User: The target is the CHK kinase-like domain-containing protein from Acrobeloides nanus.

Target sequence: MKYSHANCCDDLGIPKVVCHGDLWISNILWSKDQSEAEIKTFIDFAGTFEGNPMFDFAMILTCTDTITRRKIEKEFIEKYFDDLKNNIRFDNFEQFNIEKLKKAYGLAMTYCASRMATAATFHKEPKQGYGNEEHEKNLVGYLDRTKFAVEDAVDFMEENFSTFFIKTDCKPVYPTIRF

Starting minibinder: MSLAEELRRAIKYIREEAKTNKKFRKFAKRLKDAIKFLVDKDDEFKEELGDEYEDILDELEEII

A model of the two together, with the target as the first chain:
């Protein structure tokens, strides 16, 4: 729990921020106007912590389809890096770069992928009271997002952990499995 | 649900997908490495996993 959420920030040399910690789509309240969706509020702050600046975004992005997630994550990381660089000062500011923020995102996404794998077993089990067609549609979408999130997490780890271990020589950075 | 039960549910899904997708076997390896790391570094995680640790690693090794 502590490493992926917070202690990795020290190893990566990135700032800690306040994280909601449980930012799934069900914890976001939206406006009623379907033509202009607007976030009204966030709920369920029981898991709030200070740590990985990419944690909440990884969690919410796994709620979207894979094509949209992959597009948004690329654009968002670049924009958020610029915002942090321009608006915040912290101890390791001079060493802060976008590659460190991308690594923080990859760690958070790996955690989210393992959470999705756990829930995939739940979704495959039949549930009384649900319509078969609605259940099947939701299951297909969920399994698709889970598959690609796992594949992306593996690609991230193959690109980053091999290089990271060779260069740093002292501290492995592992994906989180904390649920 | 306990941490061990959550991990076994994830492993069940991963095992099935790994039959046809090499990346899921690689993910099982990375998950195994992460569990070993966390048991060494995080006393809360070690206590939550308890006596199930070796069984969980064996289940993951069977996929790899």
């Amino acid at each position: 729990m502590k490493y992926s959420h917070a202690n990795c920030c020290d190893d990566l040399g990135i700032p800690k921020v306040v994280c909601h910690g449980d930012l799934w789509i069900s914890n976001i309240l939206w406006s009623k106007d379907q033509s202009e969706a607007e976030i009204k509020t966030f709920i369920d702050f029981a898991g709030t912590f200070e740590g990985n600046p990419m944690f909440d975004f990884a969690m919410i992005l796994t709620c979207t389809d894979t094509i949209t997630r992959r597009k948004i994550e690329k654009e968002f990381i670049e924009k958020y890096f610029d915002d942090l660089k321009n608006n915040i000062r912290f101890d390791n500011f001079e060493q802060f770069n976008i590659e460190k923020l991308k690594k923080a995102y990859g760690l958070a996404m790996t955690y989210c992928a393992s959470r999705m794998a756990t829930a995939a077993t739940f979704h495959k089990e039949p549930k009384q009271g649900y319509g078969n067609e609605e259940h099947e549609k939701n299951l297909v979408g969920y399994l698709d997002r889970t598959k690609f999130a796992v594949e992306d997490a593996v690609d991230f780890m193959e690109e980053n952990f091999s290089t990271f271990f060779i260069k740093t020589d002292c501290k492995p950075v592992y994906p989180t499995i904390r649920f | 649900m306990s941490l061990a039960e959550e991990l076994r549910r994830a492993i069940k899904y991963i095992r099935e997908e790994a039959k046809t997708n090499k990346k899921f076997r690689k993910f099982a390896k990375r998950l195994k490495d992460a569990i070993k790391f966390l048991v060494d570094k995080d006393d809360e995680f070690k206590e939550e996993l308890g006596d199930e640790y070796e069984d969980i690693l064996d289940e993951l090794e069977e996929i790899i």

Every effect discussed here is computed from predicted structures, and neither structures nor outcomes have been confirmed by experiment.

What happens with F27K and L38F, both in the binder's second helix?

Reply: The design ranks far better and becomes the reference. F27 lies against target T110, A113, S114, V150 and V154, whereas K27 meets E151 and V154 and forms a salt bridge with D155. Position 38 trades target I177 for M1, Y3, L107, T110 and M157. The binder shifts, and its first helix leaves target F179. A charge beside acidic residues and a ring in a largely nonpolar patch both seem suitable, but their contributions cannot be separated.

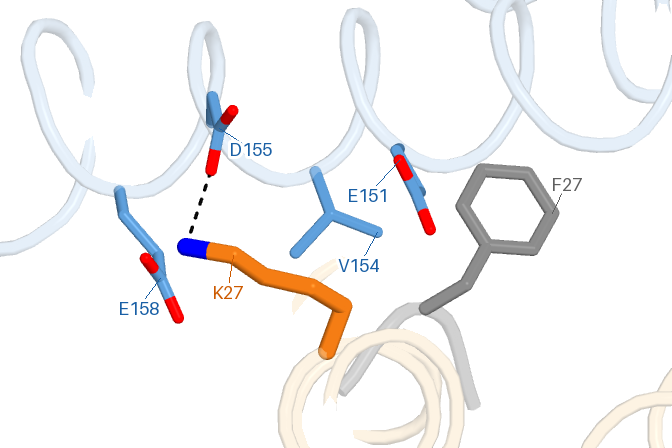
F27K near target E151, V154, D155 and E158, with the old binder laid onto the new pose (old side chain gray, new orange, target blue). Only one of the repeated predictions is pictured each time, with dashes for its possible hydrogen bonds; only those that persist from model to model count as bonds in the text.

User: What about Y13F, in the first helix?

Reply: This is predicted to be beneficial, and the reference now includes it. Y13 hydrogen-bonds to the backbone of target L143 and K147. F13 gives up those bonds but still nestles against A117, A120, L143 and T146, and touches K147. This mostly nonpolar site probably suits a plain ring better than one bearing a hydroxyl.

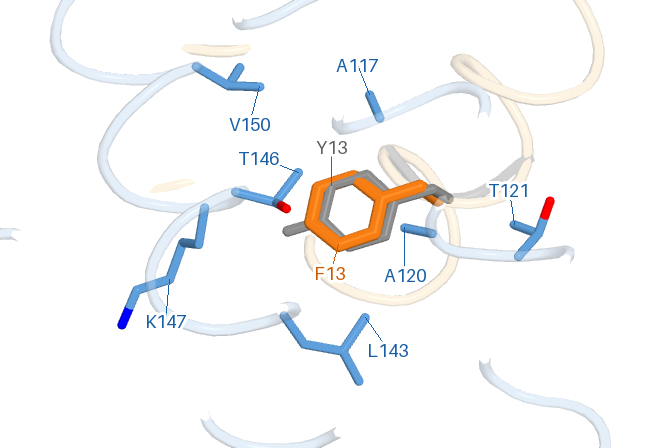
Y13F among target A117, A120, L143, T146 and K147.

User: And L3D, near the binder's N-terminus?

Reply: It ranks worse, so L3 stays. Neither side chain touches the target consistently. Elsewhere, binder E16 gains a salt bridge with target K124, F38 reaches target M157, and D42 loses its side-on contact with target Y3. These scattered changes do not clearly explain the result.

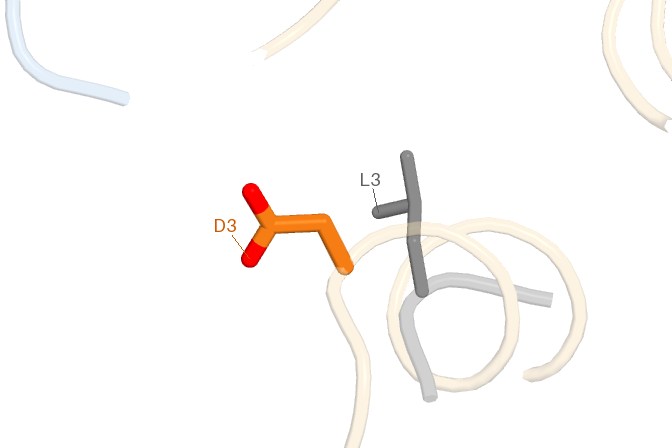
L3D, with no target residue close enough to draw.

User: How do R9H and K27R fare, one in each of the first two helices?

Reply: The design is expected to be a far weaker binder and is dropped. In the reference, R9 rests against target T118 and K27 pairs with target D155. The variant cannot be placed reliably, so its contacts are unknown. Histidine shortens one side chain, while arginine keeps the other's charge in a bulkier form; either could be responsible.

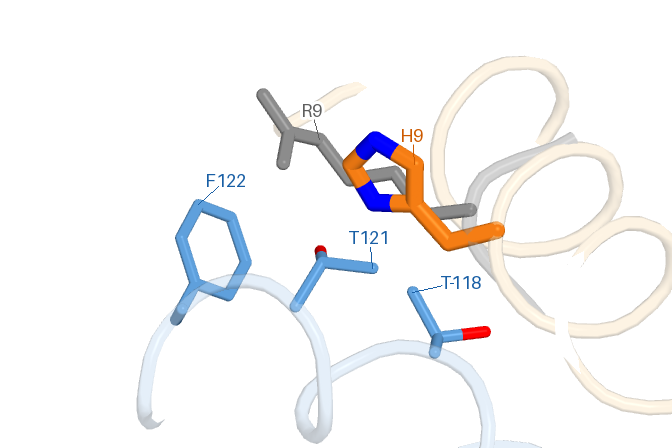
R9H beside target T118, T121 and F122.

User: What do R30Y and F37W do in the second helix?

Reply: Together they are predicted to be strongly deleterious, and neither is kept. R30 lies along target V154 and forms a salt bridge with E158, while F37 sits among target Y3, M157, F164 and F165. The new binding geometry is uncertain. Tyrosine removes the charge and tryptophan may crowd the hydrophobic patch, but neither effect is isolated.

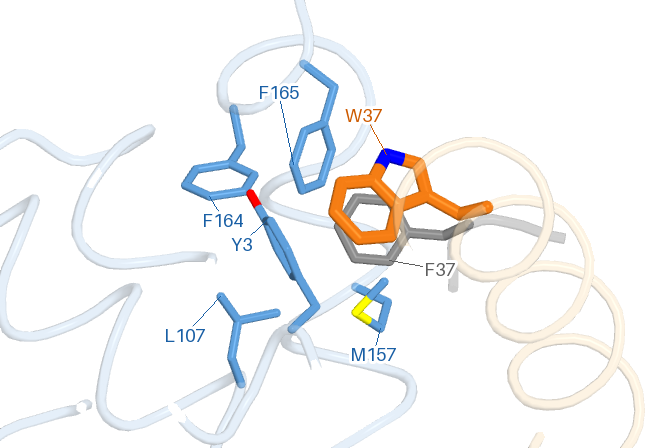
F37W near target Y3, L107, M157, F164 and F165, with the variant laid onto the earlier pose.

User: Suppose we combine A10Y in the first helix with K41L in the second.

Reply: That ranks far worse, leaving the reference unchanged. A10 fits against target A117, whereas Y10 finds no lasting contact. K41 touches target Y3 and forms a salt bridge with D11; L41 loses the bridge and meets Y3, T110 and M157 in a different binding arrangement. Tyrosine may be too large for the alanine's space, or the lost charge may matter.

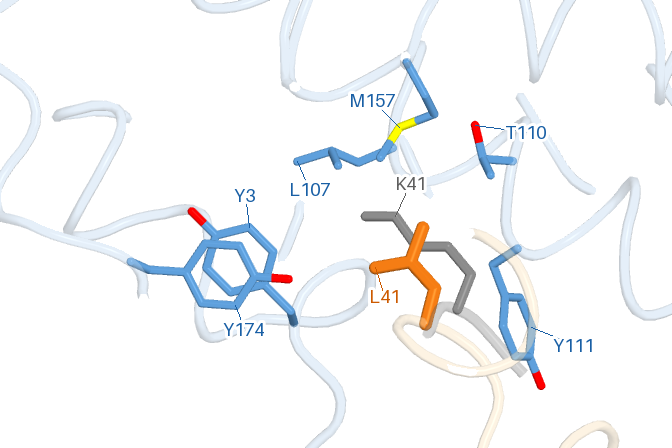
K41L near target Y3, T110 and M157, with the old binder laid onto the new pose.

User: What is the effect of I14L, in the first helix?

Reply: It is predicted to be neutral, and I14 is retained. Both isomers touch target V150, although binder L31 loses its contact with that residue. The site appears to accept either branching pattern.

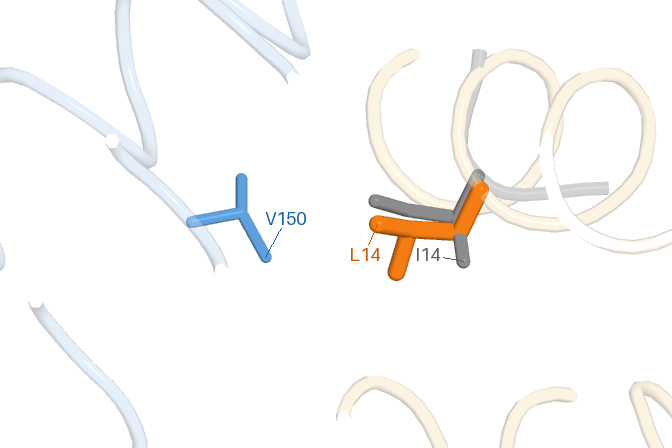
I14L next to target V150.

User: And K12E, a charge reversal in the same helix?

Reply: The design ranks about the same, so the reference keeps K12. Lysine and glutamate both lean on target T121 without forming a salt bridge, which suggests that charge matters little here.

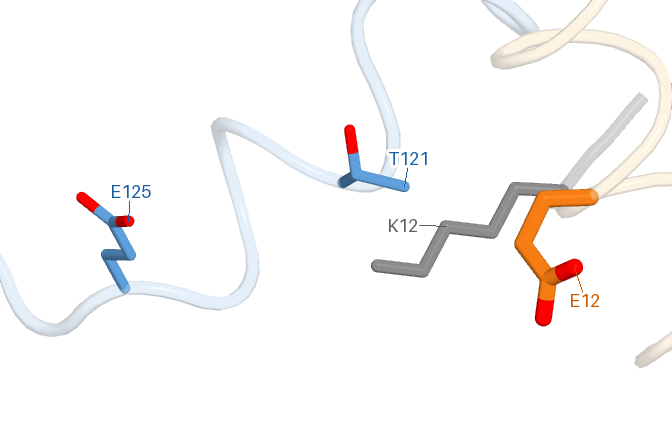
K12E near target T121 and E125.

User: How about E17P in the first helix with D33L in the second?

Reply: A far weaker binder is expected, and the pair is set aside. E17 contacts target K147 and D33 contacts target F161, but the variant has no dependable placement. Proline lacks the backbone NH that a helix needs, making it a plausible cause, though leucine cannot be cleared.

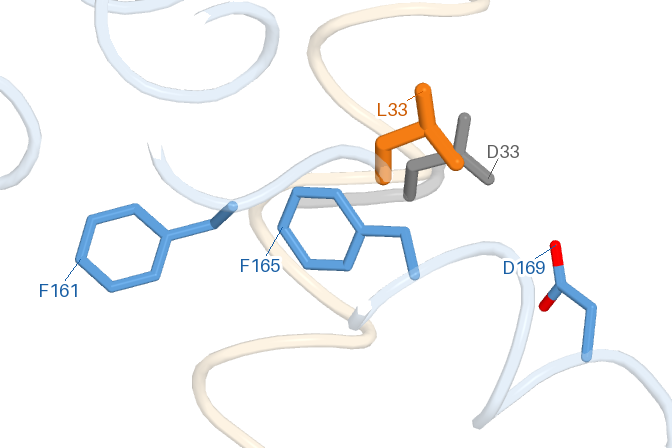
D33L near target F161, F165 and D169.

User: What does D42I do, in the loop after the second helix?

Reply: This mutation is predicted to be strongly deleterious, so D42 remains. The aspartate lies against target K2 and Y3 and hydrogen-bonds to the backbone of Y3. With isoleucine, the model cannot settle the binder's position. A nonpolar side chain cannot accept a hydrogen bond, so an anchor is probably lost.

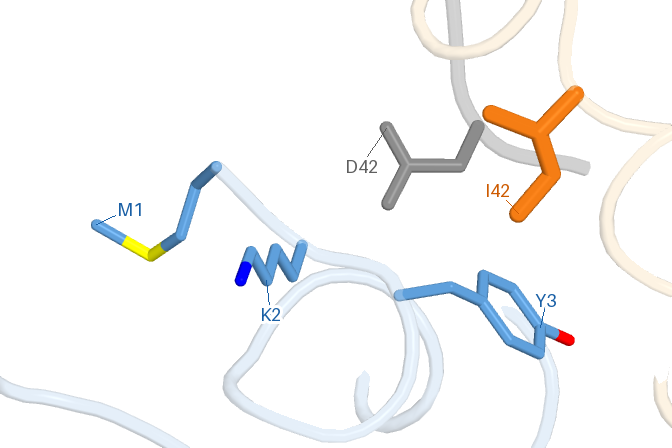
D42I by target M1, K2 and Y3, with the variant laid onto the earlier pose.

User: What about R9E in the first helix and F38T in the second?

Reply: The design ranks far worse and is discarded. R9 contacts target T118, and F38 fills space beside target Y3, L107 and T110; the variant's contacts are too uncertain to describe. Small, polar threonine likely leaves that space underfilled, but the charge reversal could also contribute.

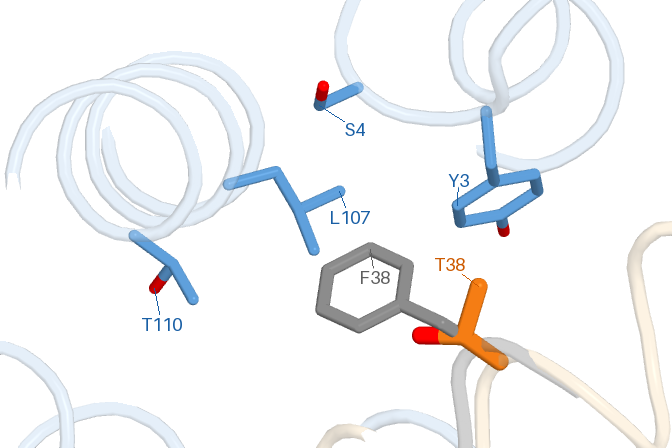
F38T near target Y3, S4, L107 and T110, with the variant laid onto the earlier pose.

User: And D42H, back in the loop?

Reply: It is expected to be a far weaker binder, so D42 stays. No reliable arrangement emerges to replace the aspartate's contacts with target K2 and Y3. Histidine can hydrogen-bond, yet fares as poorly as isoleucine, suggesting that the site needs aspartate's compact shape or negative charge.

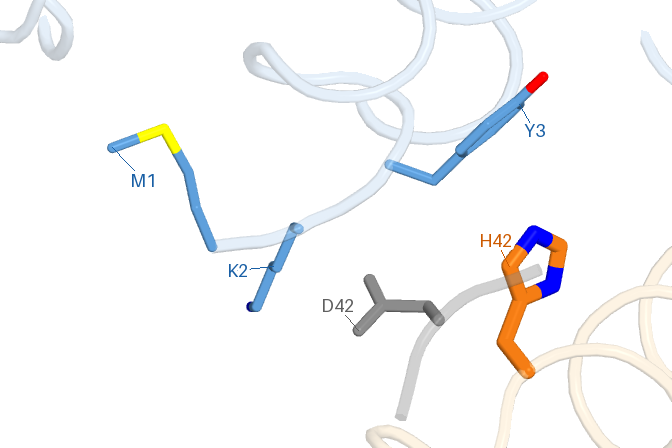
D42H by target M1, K2 and Y3, with the variant laid onto the earlier pose.

User: What happens with the second-helix neighbors D33G and A34V?

Reply: The design ranks better and becomes the reference. D33 contacts target F161, while G33 only grazes F164 and F165. A34 just brushes target M157 and F161, whereas V34 sits firmly against M157 and F165. Binder F38 also loses contact with target L107. Valine may fill the hydrophobic patch more fully, and glycine removes a charge beside it, but the gain belongs to the pair.

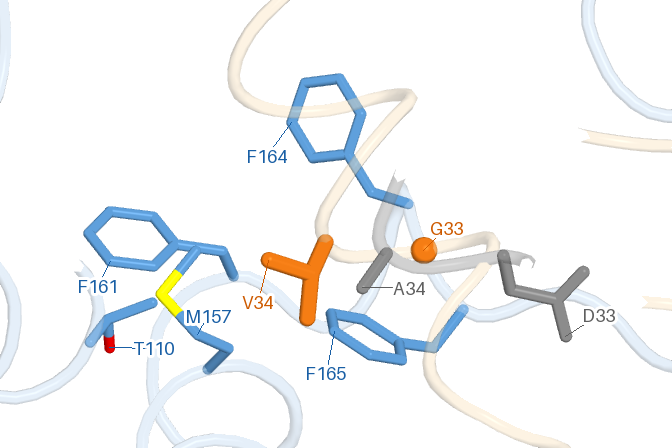
A34V and D33G near target M157, F161, F164 and F165.

User: What about K12L in the first helix and K36L in the second?

Reply: They are predicted to be neutral together and are not adopted. L12 makes fuller contact with target T121 than K12 does, while either residue at 36 only skims target F164. Both positions seem too peripheral for added hydrophobicity to help.

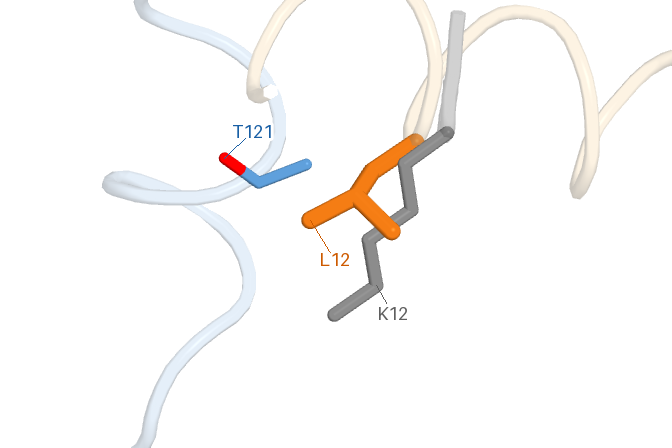
K12L beside target T121.

User: And K41E in the second helix with E44L in the third?

Reply: That ranks far worse, and the reference stands. K41 touches target Y3 and E44 touches target K2, but the variant's position is unresolved. The mutations put a negative charge near target D11 and remove one beside K2, and either might be costly.

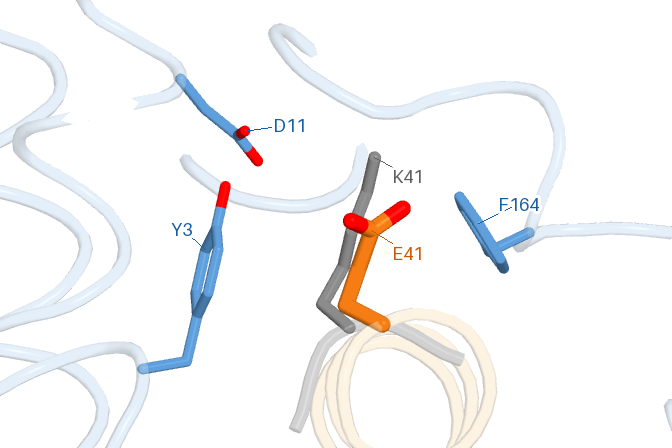
K41E near target Y3, D11 and F164, with the variant laid onto the earlier pose.

User: Which design is best overall, and what does this target want?

Reply: The best carries Y13F, F27K, D33G, A34V and L38F, and ranks far better than the start.

Final sequence: MSLAEELRRAIKFIREEAKTNKKFRKKAKRLKGVIKFFVDKDDEFKEELGDEYEDILDELEEII

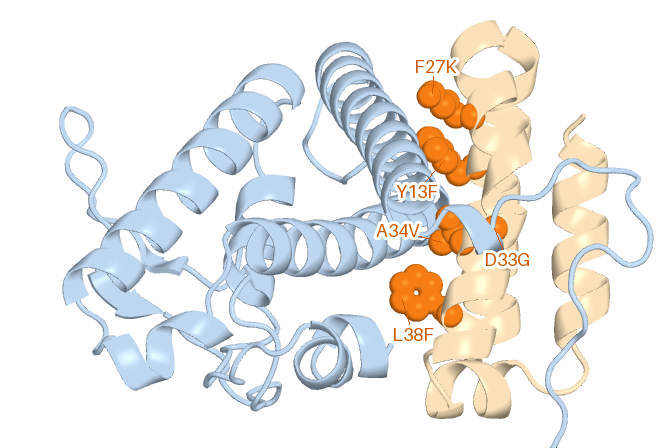
The final complex, with the target pale blue, the binder pale orange and side chains that differ from the start as orange spheres.

The predictions favor hydrophobic binder residues at two patches: F13 against target A117, A120, L143 and T146, and V34, F37 and F38 across target M1, Y3, L107, T110, M157 and the nearby phenylalanines. Between these, they favor positive K27 and R30 opposite target D155 and E158. Binder D42, hydrogen-bonded to the backbone of target K2 and Y3, appears especially hard to replace, while positions 12, 14 and 36 tolerate the substitutions tried.

They disfavor isoleucine or histidine at 42, aspartate at 3 and, more mildly than the loop changes, tyrosine at 13. With less certainty, because these mutations come in pairs, they argue against added bulk at 10 or 37, a small polar residue at 38, proline at 17, and removing the native charges at 9, 30, 41 or 44.